# Binding a Bacteroidota Cupin with an Antibody Fv: Worked Problems

The target is a cupin from Bacteroidota, and the sequence shown may be one domain of it.

Target sequence: MESYELNEPGFFPFLIRDGWQVAKLNYIAEQHINNIQKIEVHQQTDEVFVLLKGSAVLIIADLQNEKPLFKIKSMQPLSVYNIPKGTWHNIAMEEGSEVLIVEKSNTHLHDVDYFELAPKDITNLKGEFFKS

Starting design, heavy and light variable domains, each numbered sequentially along its own chain: VH: QVQLTESGPGLVAPSQSLSITCTVSGFSLTSFAVHWVRQPPGKGLEWLVVIDESGSTSYNSALKSRLSISKDNSKSQVFLKMNSLQTDDTAMYYCARHNGLGYWGQGTTLTVSS VL: DIELTQSPATLSVTPGDSVSLSCRASQSIDKLLHWYQQKSHESPRLLIKYASTLASGIPSRFSGSGSGTDFTLSINSVETEDFGMYFCQQLYSEELTFGGGTKLEIK

Predicted starting complex, target first:
């Protein structure tokens, strides 16, 4: 039996096997809504998210002609969220939050593409996030 | 503006070690993976290694026993080391930022000769 | 280890011609293939992502197609700045590999 205590901030794929992996994402400042500068996509894997502690919001984007349209989903405790392959996304986290991630192994190394958000996209994302 | 700049020794004797540095600006090493790719004179491209945001790595299996990669996030630097150099390791060495390898440095030439 | 075979090795054309470059994978890689251009004494430049998506800033005369094992880069009406080397690269496996390249040269 193996157990893992993972307290370092950031993304850590702690269990990597043939065809699957489990990672922990602990709050890091880059994941705060005020610091999100990109969205990402995987072409070979779904990505499962589970909120373990604190608060987090899943960001989904429909990217057309380099123009992202955002949808926001506040994560609920005990709920499991699947991001299908080919879906642009990110996660906004509050300080102290912790998330478990399950996906195909080593996709964070080769099966990822990024779209860097322009200032107008960041304004639109924050508008959706805060709805004020 | 995204920039990557390689620096290395230029000329190294056979059996010695290569140590080259990729200095990046315009992005954080905690946000993007960086790759090393080499190109022998007049030949094609050969992928060597990647280091991701979290420090996880994957290596070209044919070269894994001789390669190591590390980084210093606070200095915005990625380090490549290759041991037991041979003359056929003579090449241009590039670092490139991940997402389709869309940003490349200018490369640094390594010549392995006695 | 996934091998990529590019053909032809050299393609000689006149500016204004339309051309197609081939990349064949040793196994199915779905659409997980990128195309790069490398001009003399320059770093590679990303042209096409995921077989058919133009990278940012790439002229529309470039296009890509294919899936599985057979992939094509097309240049509609070659311009003088297009001469150089073209490489395909697969991202299906953890070990990224490049094709051997096609040289596009002036006739």
């Amino acid at each position: 039996m193996e157990s893992y205590e993972l307290n370092e901030p950031g993304f850590f794929p702690f269990l990597i096997r043939d065809g699957w992996q489990v990672a922990k994402l602990n709050y890091i400042a880059e994941q705060h809504i005020n610091n999100i500068q990109k969205i990402e996509v995987h072409q070979q894997t779904d990505e499962v998210f589970v909120l373990l502690k604190g608060s987090a919001v899943l960001i989904i984007a429909d990217l057309q002609n380099e123009k992202p349209l955002f949808k926001i989903k506040s994560m609920q405790p005990l709920s499991v969220y699947n991001i299908p392959k080919g879906t642009w996304h990110n996660i906004a986290m509050e300080e102290g939050s912790e998330v478990l991630i399950v996906e195909k192994s080593n996709t964070h190394l080769h099966d990822v593409d990024y779209f860097e958000l322009a200032p107008k996209d960041i304004t639109n994302l924050k508008g959706e996030f805060f709805k004020s | 503006q995204v920039q990557l700049t390689e620096s290395g020794p230029g000329l190294v004797a056979p059996s010695q070690s290569l140590s080259i540095t990729c200095t990046v600006s315009g992005f954080s090493l905690t946000s993007f993976a960086v790759h090393w790719v080499r190109q022998p004179p007049g030949k094609g491209l050969e992928w060597l290694v990647v280091i991701d945001e979290s420090g996880s790595t994957s290596y070209n299996s044919a070269l894994k026993s001789r390669l190591s990669i590390s980084k210093d996030n606070s200095k915005s630097q990625v380090f490549l080391k290759m041991n037991s150099l041979q003359t056929d390791d003579t090449a241009m060495y590039y670092c490139a930022r991940h997402n389709g390898l869309g940003y490349w440095g200018q490369g640094t030439t390594l010549t392995v000769s006695s | 280890d996934i091998e990529l075979t590019q053909s032809p090795a050299t393609l000689s054309v006149t500016p204004g011609d339309s051309v197609s470059l081939s990349c064949r994978a040793s196994q199915s890689i779905d659409k997980l293939l990128h195309w790069y251009q490398q001009k003399s004494h320059e770093s590679p430049r990303l042209l096409i992502k995921y077989a058919s998506t133009l990278a940012s800033g790439i002229p529309s005369r470039f296009s890509g197609s294919g899936s599985g094992t057979d992939f094509t880069l097309s240049i509609n009406s070659v311009e003088t700045e297009d001469f150089g080397m073209y490489f395909c690269q697969q991202l299906y496996s953890e070990e990224l590999t490049f094709g051997g390249g096609t040289k596009l040269e002036i006739k």

Every structure and binding outcome below is computed, a model's reasonable guess rather than a laboratory measurement.

## 1. Heavy 50 and light 96

Problem: In CDR-H2, heavy Val50 packs against target Leu109. In CDR-L3, light Leu96 makes only slight contact with target His110. Determine whether binding rises after heavy valine 50 to isoleucine together with light leucine 96 to histidine.

Solution: No, predicted binding stays about flat, and the starting design remains the incumbent. Heavy Ile50 keeps the contact with Leu109. Light His96 now packs on target His110, but heavy His98 loses its own packing there. One contact may simply be offsetting the other.

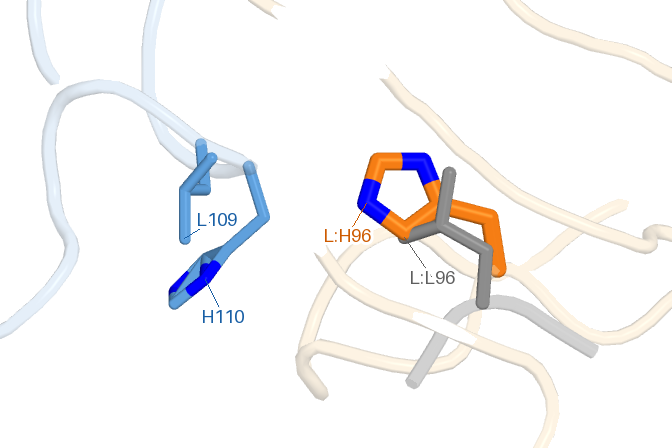
Close-up of light leucine 96 to histidine near target Leu109 and His110, with the old side chain gray, the new one orange and the target blue. The close-ups each come from a single predicted structure, whose polar contacts are dashed; the discussion ignores those that don't recur across predictions.

## 2. Heavy 54 and light 93

Problem: Heavy Ser54, in CDR-H2, packs on target Phe11. Light Ser93, in CDR-L3, hardly meets target His110. Up, down, or flat: binding after heavy serine 54 to tyrosine with light serine 93 to isoleucine?

Solution: Up, by prediction, and this design becomes the incumbent with both substitutions. Heavy Tyr54 reaches Ile28 as well as Phe11 on the target, while light Ile93 gains almost nothing. Nearby, heavy His98 now packs on target Tyr114 and light Tyr92 on Gln44, though heavy Glu53 ends up close to the like-charged Glu40. A large aromatic side chain plausibly suits the greasy Phe11 and Ile28, but the pair was not separated.

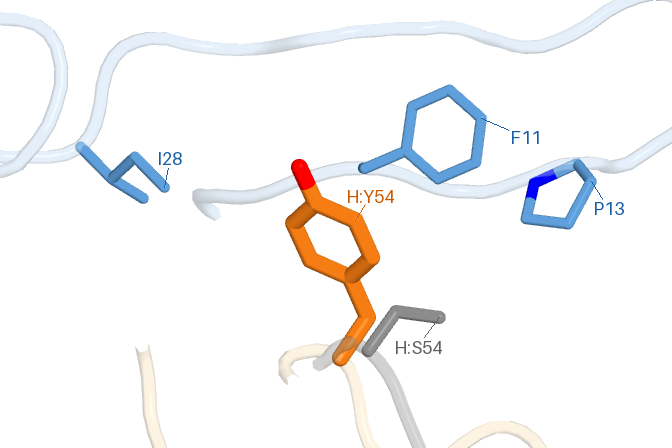
Close-up of heavy serine 54 to tyrosine, with target Phe11, Pro13 and Ile28.

## 3. Light 91

Problem: Light Leu91, in CDR-L3, has only marginal contact with target Gln44 and His110. Should I expect light leucine 91 to threonine to boost binding?

Solution: No, expect no real change in predicted binding; the incumbent keeps Leu91. Thr91 forms a hydrogen bond to target His110 through its backbone. Leu91 had little side-chain contact to lose, which may be why the exchange costs so little.

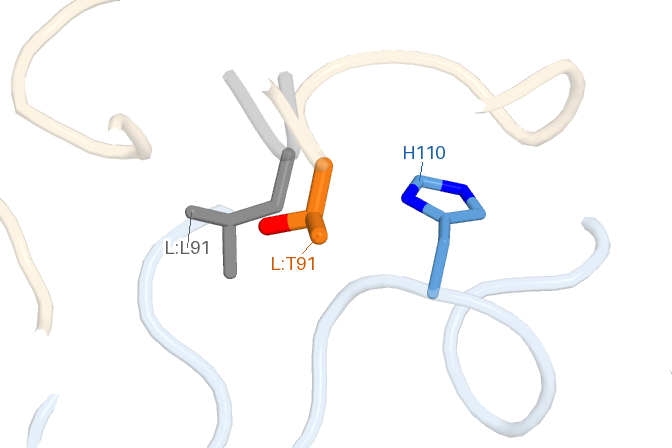
Close-up of light leucine 91 to threonine beside target His110.

## 4. Light 92

Problem: Light Tyr92, also in CDR-L3, hydrogen-bonds to target Gln44 through its backbone and packs its side chain on the same residue. How should the light tyrosine 92 to leucine variant be ranked against the incumbent in binding the target?

Solution: About level with it, by prediction, so the incumbent is unchanged. Leu92 loses the packing but keeps the backbone hydrogen bond, and the backbone of light Leu91 adds another to Gln44. The side chain may matter less here because the backbone still holds Gln44.

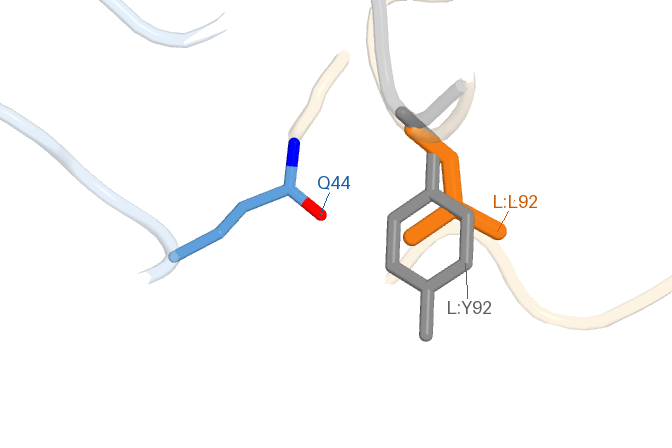
Close-up of light tyrosine 92 to leucine beside target Gln44.

## 5. Heavy 32

Problem: Heavy Phe32, in CDR-H1, packs on target Lys38, Tyr114 and Glu116. Determine whether binding rises after heavy phenylalanine 32 to valine.

Solution: No, predicted binding falls, and Phe32 stays in the incumbent. Val32 touches only Tyr114, and heavy His98 gives up its packing on Tyr114 too. Heavy Glu53 no longer crowds target Glu40, but that relief is evidently not enough. The likely reason is size: valine covers less of this surface than phenylalanine.

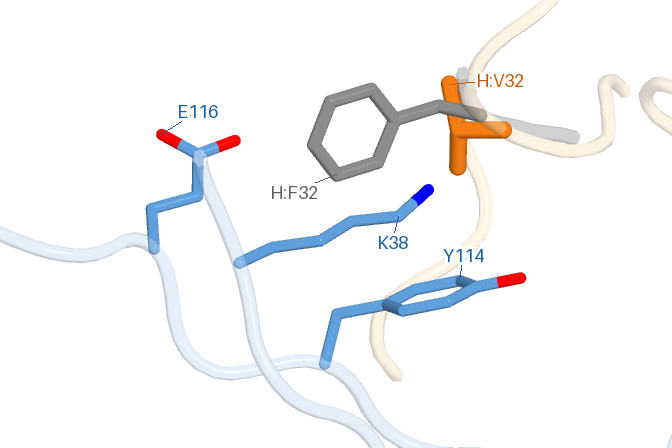
Close-up of heavy phenylalanine 32 to valine, with target Lys38, Tyr114 and Glu116.

## 6. Heavy 54 and heavy 99

Problem: In the incumbent, heavy Tyr54 of CDR-H2 packs on target Phe11 and Ile28. Heavy Asn99, in CDR-H3, packs on Tyr114 and its side chain hydrogen-bonds to that residue's backbone. Up, down, or flat: binding after heavy tyrosine 54 to glutamate with heavy asparagine 99 to leucine?

Solution: Down, and by a large predicted margin; the incumbent stands. The model finds no placement of this design that it can trust, so there are no new contacts to interpret. A charged glutamate is a poor match for Phe11 and Ile28, and leucine cannot replace asparagine's side-chain hydrogen bond, but the damage cannot be divided between them.

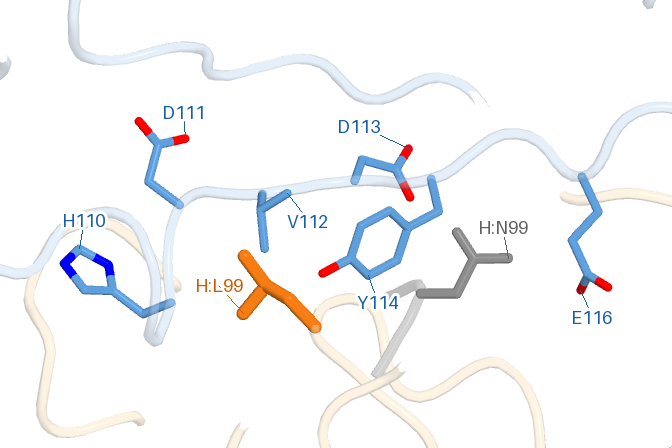
Close-up of heavy asparagine 99 to leucine, laid onto the earlier design's pose, with target His110 through Tyr114 and Glu116.

## 7. Heavy 52 and light 91

Problem: Heavy Asp52, in CDR-H2, packs on target Leu109. Light Leu91 still has only fleeting contact with Gln44 and His110. Should I expect heavy aspartate 52 to glutamate with light leucine 91 to isoleucine to boost binding?

Solution: No, expect a steep decline in predicted binding, with the incumbent retained. Again the model cannot place the binder reliably, so the new side chains have no dependable contacts. Both substitutions are chemically mild: one keeps its negative charge, the other stays greasy. The known contacts do not explain so large a loss, nor show which substitution is responsible.

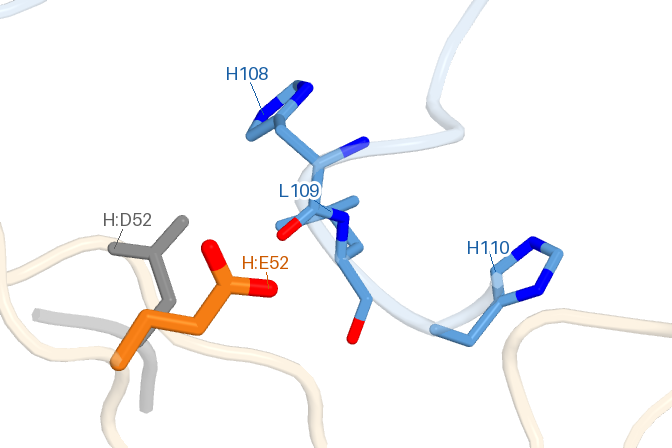
Close-up of heavy aspartate 52 to glutamate, with target His108, Leu109 and His110.

## 8. Heavy 32 again

Problem: The incumbent's heavy Phe32 packs on target Lys38, Tyr114 and Glu116. How should the heavy phenylalanine 32 to arginine variant be ranked against the incumbent in binding the target?

Solution: Below it, by prediction, so Phe32 is kept. Arg32 packs on Lys38 and Tyr114 and forms a salt bridge with Glu116. Heavy Val50 regains Leu109, and heavy Asn99 packs on Asp113. However, heavy Arg97 loses its salt bridge with Glu116, and heavy Thr30 its hydrogen bond to target Glu30. The new arginine probably competes for a charge already in use, while sitting near the like-charged Lys38.

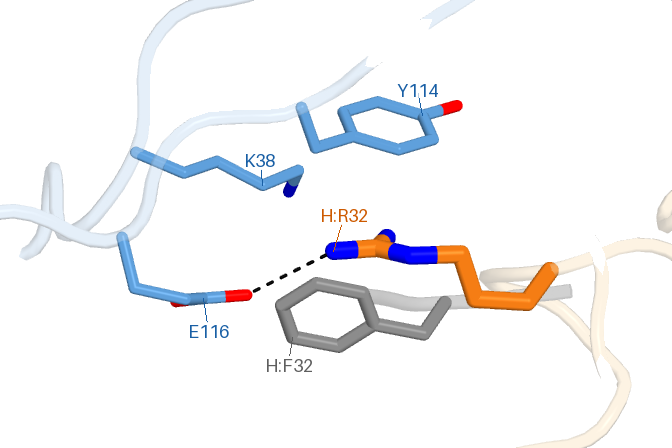
Close-up of heavy phenylalanine 32 to arginine, with target Lys38, Tyr114 and Glu116.

## 9. Heavy 33

Problem: Heavy Ala33, in CDR-H1, has no lasting contact with the target. Determine whether binding rises after heavy alanine 33 to leucine.

Solution: Yes, predicted binding rises, and Leu33 joins the incumbent. It packs on target Leu109, while heavy Tyr54 picks up Gly10. Heavy His98 loses its packing on Tyr114, and heavy Glu53 is no longer close to Glu40. The likely gain is greasy surface meeting greasy surface at Leu109, where alanine is too small to contribute.

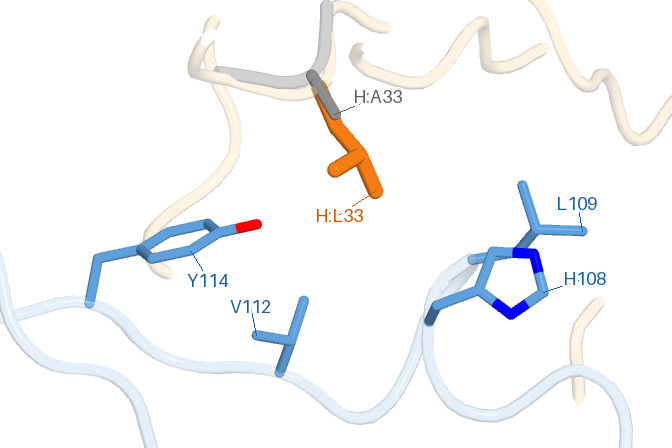
Close-up of heavy alanine 33 to leucine, with target His108, Leu109, Val112 and Tyr114.

## 10. Heavy 98 and light 94

Problem: Heavy His98, in CDR-H3, packs on target His110 and Val112, and its side chain hydrogen-bonds to the backbone of both. Light Glu94, in CDR-L3, packs on target Asn106 and His110. Up, down, or flat: binding after heavy histidine 98 to glycine with light glutamate 94 to valine?

Solution: Down, with a large predicted loss; the incumbent is unchanged. Gly98 has no steady contact with the target. Heavy Asn99 shifts to pack on Val112, giving up its packing and hydrogen bond at Tyr114. Light Val94, by contrast, keeps Asn106 and His110 and adds Leu109. The contacts point towards the missing histidine side chain, although this pair alone does not prove it.

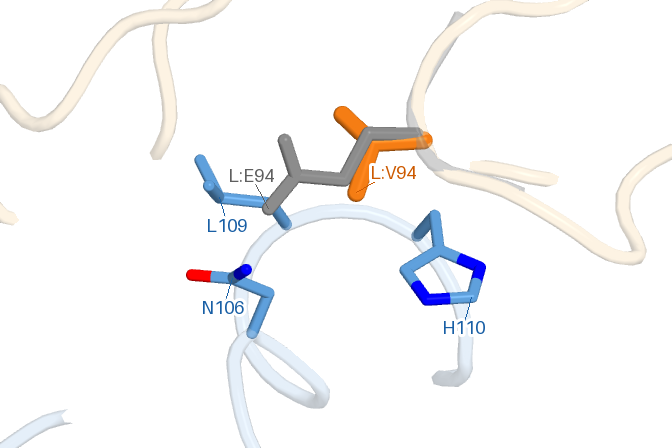
Close-up of light glutamate 94 to valine, with target Asn106, Leu109 and His110.

## 11. Light 32 and light 94

Problem: Light Leu32, in CDR-L1, packs on target Gln43 and Gln44. Light Glu94 packs on Asn106 and His110. Should I expect light leucine 32 to methionine with light glutamate 94 to valine to boost binding?

Solution: Yes, a boost is predicted, and both substitutions enter the incumbent. Met32 keeps the same two glutamine contacts. Val94 holds Asn106 and His110 and adds Leu109, where an uncharged, greasy side chain is a plausible fit. The credit remains shared, because neither substitution was tried alone.

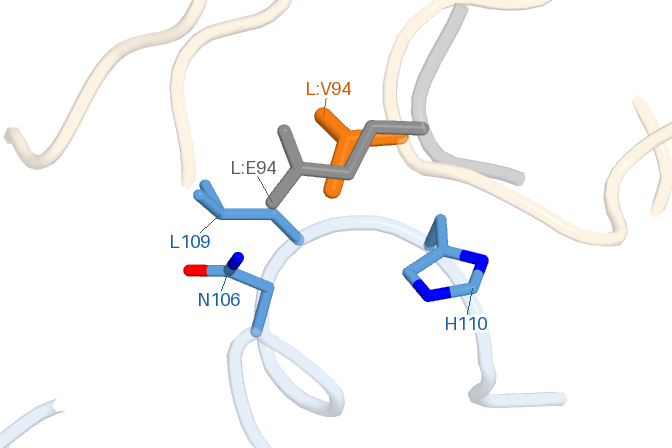
Close-up of light glutamate 94 to valine in this design, with target Asn106, Leu109 and His110.

## 12. Heavy 31 and heavy 100

Problem: Heavy Ser31, in CDR-H1, hydrogen-bonds to target Lys38 through its backbone. Heavy Gly100, in CDR-H3, has no stable target contact. How should the variant with heavy serine 31 to leucine and heavy glycine 100 to leucine be ranked against the incumbent in binding the target?

Solution: Roughly level with it, by prediction, so neither substitution is carried forward. Leu31 keeps the backbone bond and packs on target Glu30 and Gln37; Leu100 only grazes Val112 and Asp113. Heavy Glu53 gains a salt bridge with Lys38, heavy His98 packs on Tyr114, and light Leu91 packs on His110. Against that, His98 loses both its packing and its hydrogen bond at His110, which may cancel the gains.

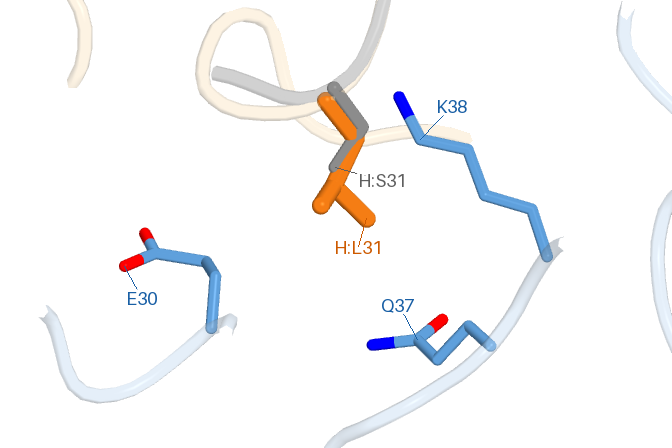
Close-up of heavy serine 31 to leucine, with target Glu30, Gln37 and Lys38.

## 13. Heavy 99

Problem: In the current incumbent, heavy Asn99 of CDR-H3 hydrogen-bonds to target Asp113. Determine whether binding rises after heavy asparagine 99 to alanine.

Solution: No, predicted binding stays about flat, and Asn99 remains. Ala99 packs on Asp113 and Tyr114 instead, while heavy Glu53 loses its hydrogen bond to Tyr114. The new packing may compensate for the lost polar contacts, though the contacts alone do not settle it.

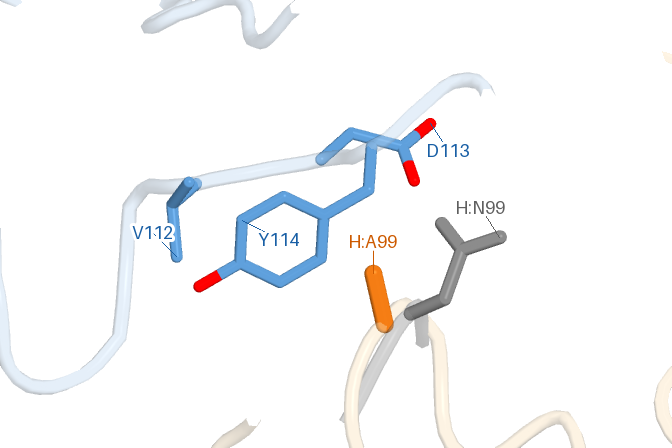
Close-up of heavy asparagine 99 to alanine, with target Val112, Asp113 and Tyr114.

## 14. Heavy 31 again

Problem: Heavy Ser31 still offers its backbone hydrogen bond to target Lys38. Up, down, or flat: binding after heavy serine 31 to alanine?

Solution: Flat, or nearly so, by prediction; the incumbent keeps serine. Ala31 makes the same backbone bond to Lys38. Since that contact does not come from the side chain, losing serine's hydroxyl probably matters little.

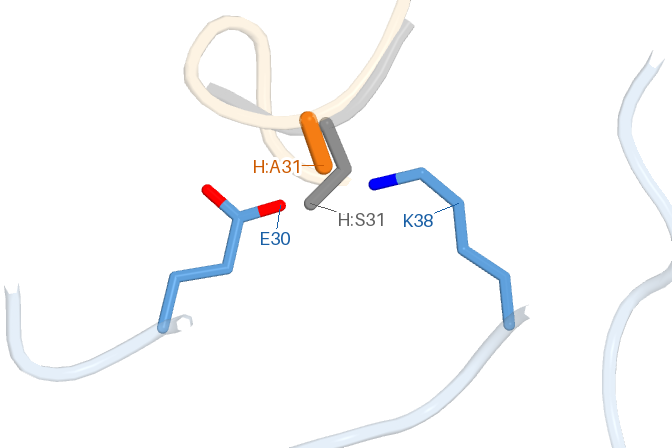
Close-up of heavy serine 31 to alanine, with target Glu30 and Lys38.

## 15. Heavy 33 and heavy 54

Problem: The incumbent's heavy Leu33 packs on target Leu109 and Val112, and its heavy Tyr54 packs on Gly10 and Phe11. Should I expect heavy leucine 33 to alanine with heavy tyrosine 54 to serine to boost binding?

Solution: No, expect a decline in predicted binding; Leu33 and Tyr54 both stay. Ala33 has no steady contact, and Ser54 retains only Phe11. Heavy Asp52 gains a hydrogen bond to target His108, which does not rescue the design. Lost greasy and aromatic surface is the likely cause, with the two shares left unresolved.

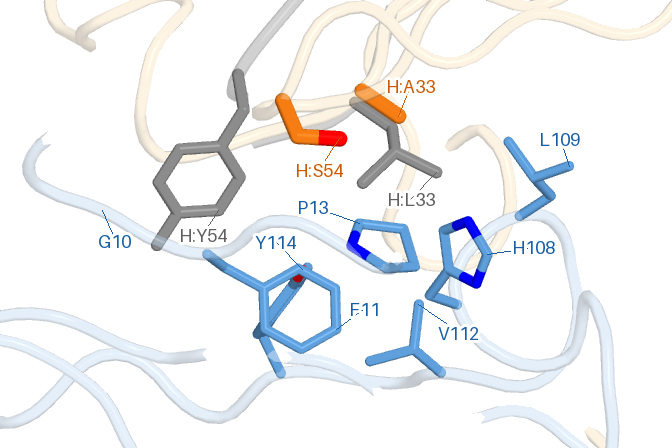
Close-up of heavy tyrosine 54 to serine and heavy leucine 33 to alanine, with target Gly10, Phe11, Pro13, His108, Leu109, Val112 and Tyr114.

## 16. Heavy 97 and heavy 98

Problem: Two CDR-H3 neighbors change. Heavy Arg97 forms a salt bridge with target Glu116. Heavy His98 packs on His110 and Val112, with side-chain hydrogen bonds to their backbones. How should the variant with heavy arginine 97 to asparagine and heavy histidine 98 to phenylalanine be ranked against the incumbent in binding the target?

Solution: Far below it, by prediction, so the incumbent holds. Neither Asn97 nor Phe98 keeps a steady target contact, and heavy Tyr54 loses Gly10. New polar links appear from heavy Glu53 to Lys38, from the Asn99 side chain to the backbone of Val112, and from the Gly100 backbone to Asp113, yet they do not compensate. Asparagine lacks the charge to pair with Glu116, and phenylalanine cannot hydrogen-bond through its side chain; which loss weighs more is unknown.

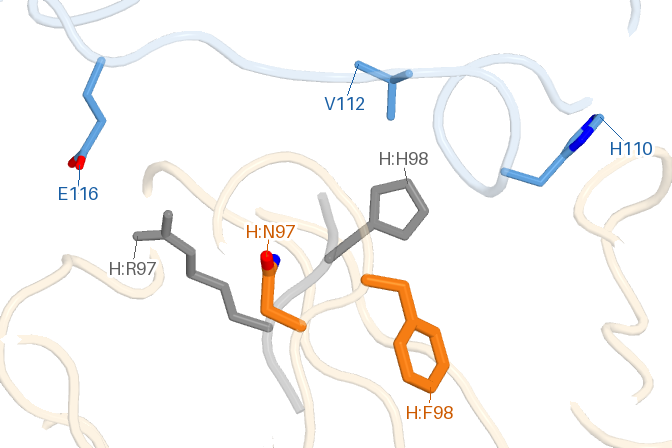
Close-up of heavy histidine 98 to phenylalanine and heavy arginine 97 to asparagine, with target His110, Val112 and Glu116.

## The final design

The overall best is the design from problem 11. It carries heavy Leu33 and Tyr54 and light Met32, Ile93 and Val94, and its predicted binding is far better than the start's.

Final design, heavy and light variable domains: VH: QVQLTESGPGLVAPSQSLSITCTVSGFSLTSFLVHWVRQPPGKGLEWLVVIDEYGSTSYNSALKSRLSISKDNSKSQVFLKMNSLQTDDTAMYYCARHNGLGYWGQGTTLTVSS VL: DIELTQSPATLSVTPGDSVSLSCRASQSIDKMLHWYQQKSHESPRLLIKYASTLASGIPSRFSGSGSGTDFTLSINSVETEDFGMYFCQQLYIVELTFGGGTKLEIK

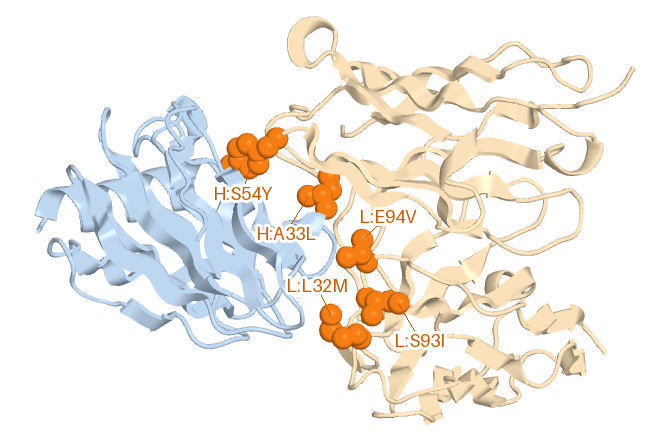
The whole final complex, with the target pale blue, the binder pale orange, and the side chains that differ from the start as orange spheres.

## What this target wants from a binder

The predictions favor a broad, greasy heavy-chain surface framed by a few well-placed polar contacts. The clearest lessons come from single substitutions. Heavy 32 wants phenylalanine against Lys38, Tyr114 and Glu116; smaller valine and charged arginine both do worse. Heavy 33 wants leucine against Leu109, rather than alanine.

Other preferences are more tentative because substitutions came in pairs. Heavy 54 appears to want tyrosine near Gly10 and Phe11, not serine or glutamate. Heavy 98 appears to need histidine, which both packs and hydrogen-bonds; glycine and phenylalanine each appear in badly weakened designs. Heavy 97 probably needs a positive charge for Glu116. Light 94 seems to accept valine well beside Leu109, and light 32 suits methionine over Gln43 and Gln44. Heavy 52 is best left as aspartate until glutamate is tested alone.

Some positions are forgiving. Heavy 31 tolerates alanine, and apparently leucine, because its backbone makes the key contact. Light 91 accepts threonine, light 92 accepts leucine, and heavy 99 accepts alanine, though leucine at heavy 99 belongs to a failed pair. Above all, avoid trimming the greasy heavy-chain contacts, adding charge where they sit, or giving up the histidine and arginine of CDR-H3.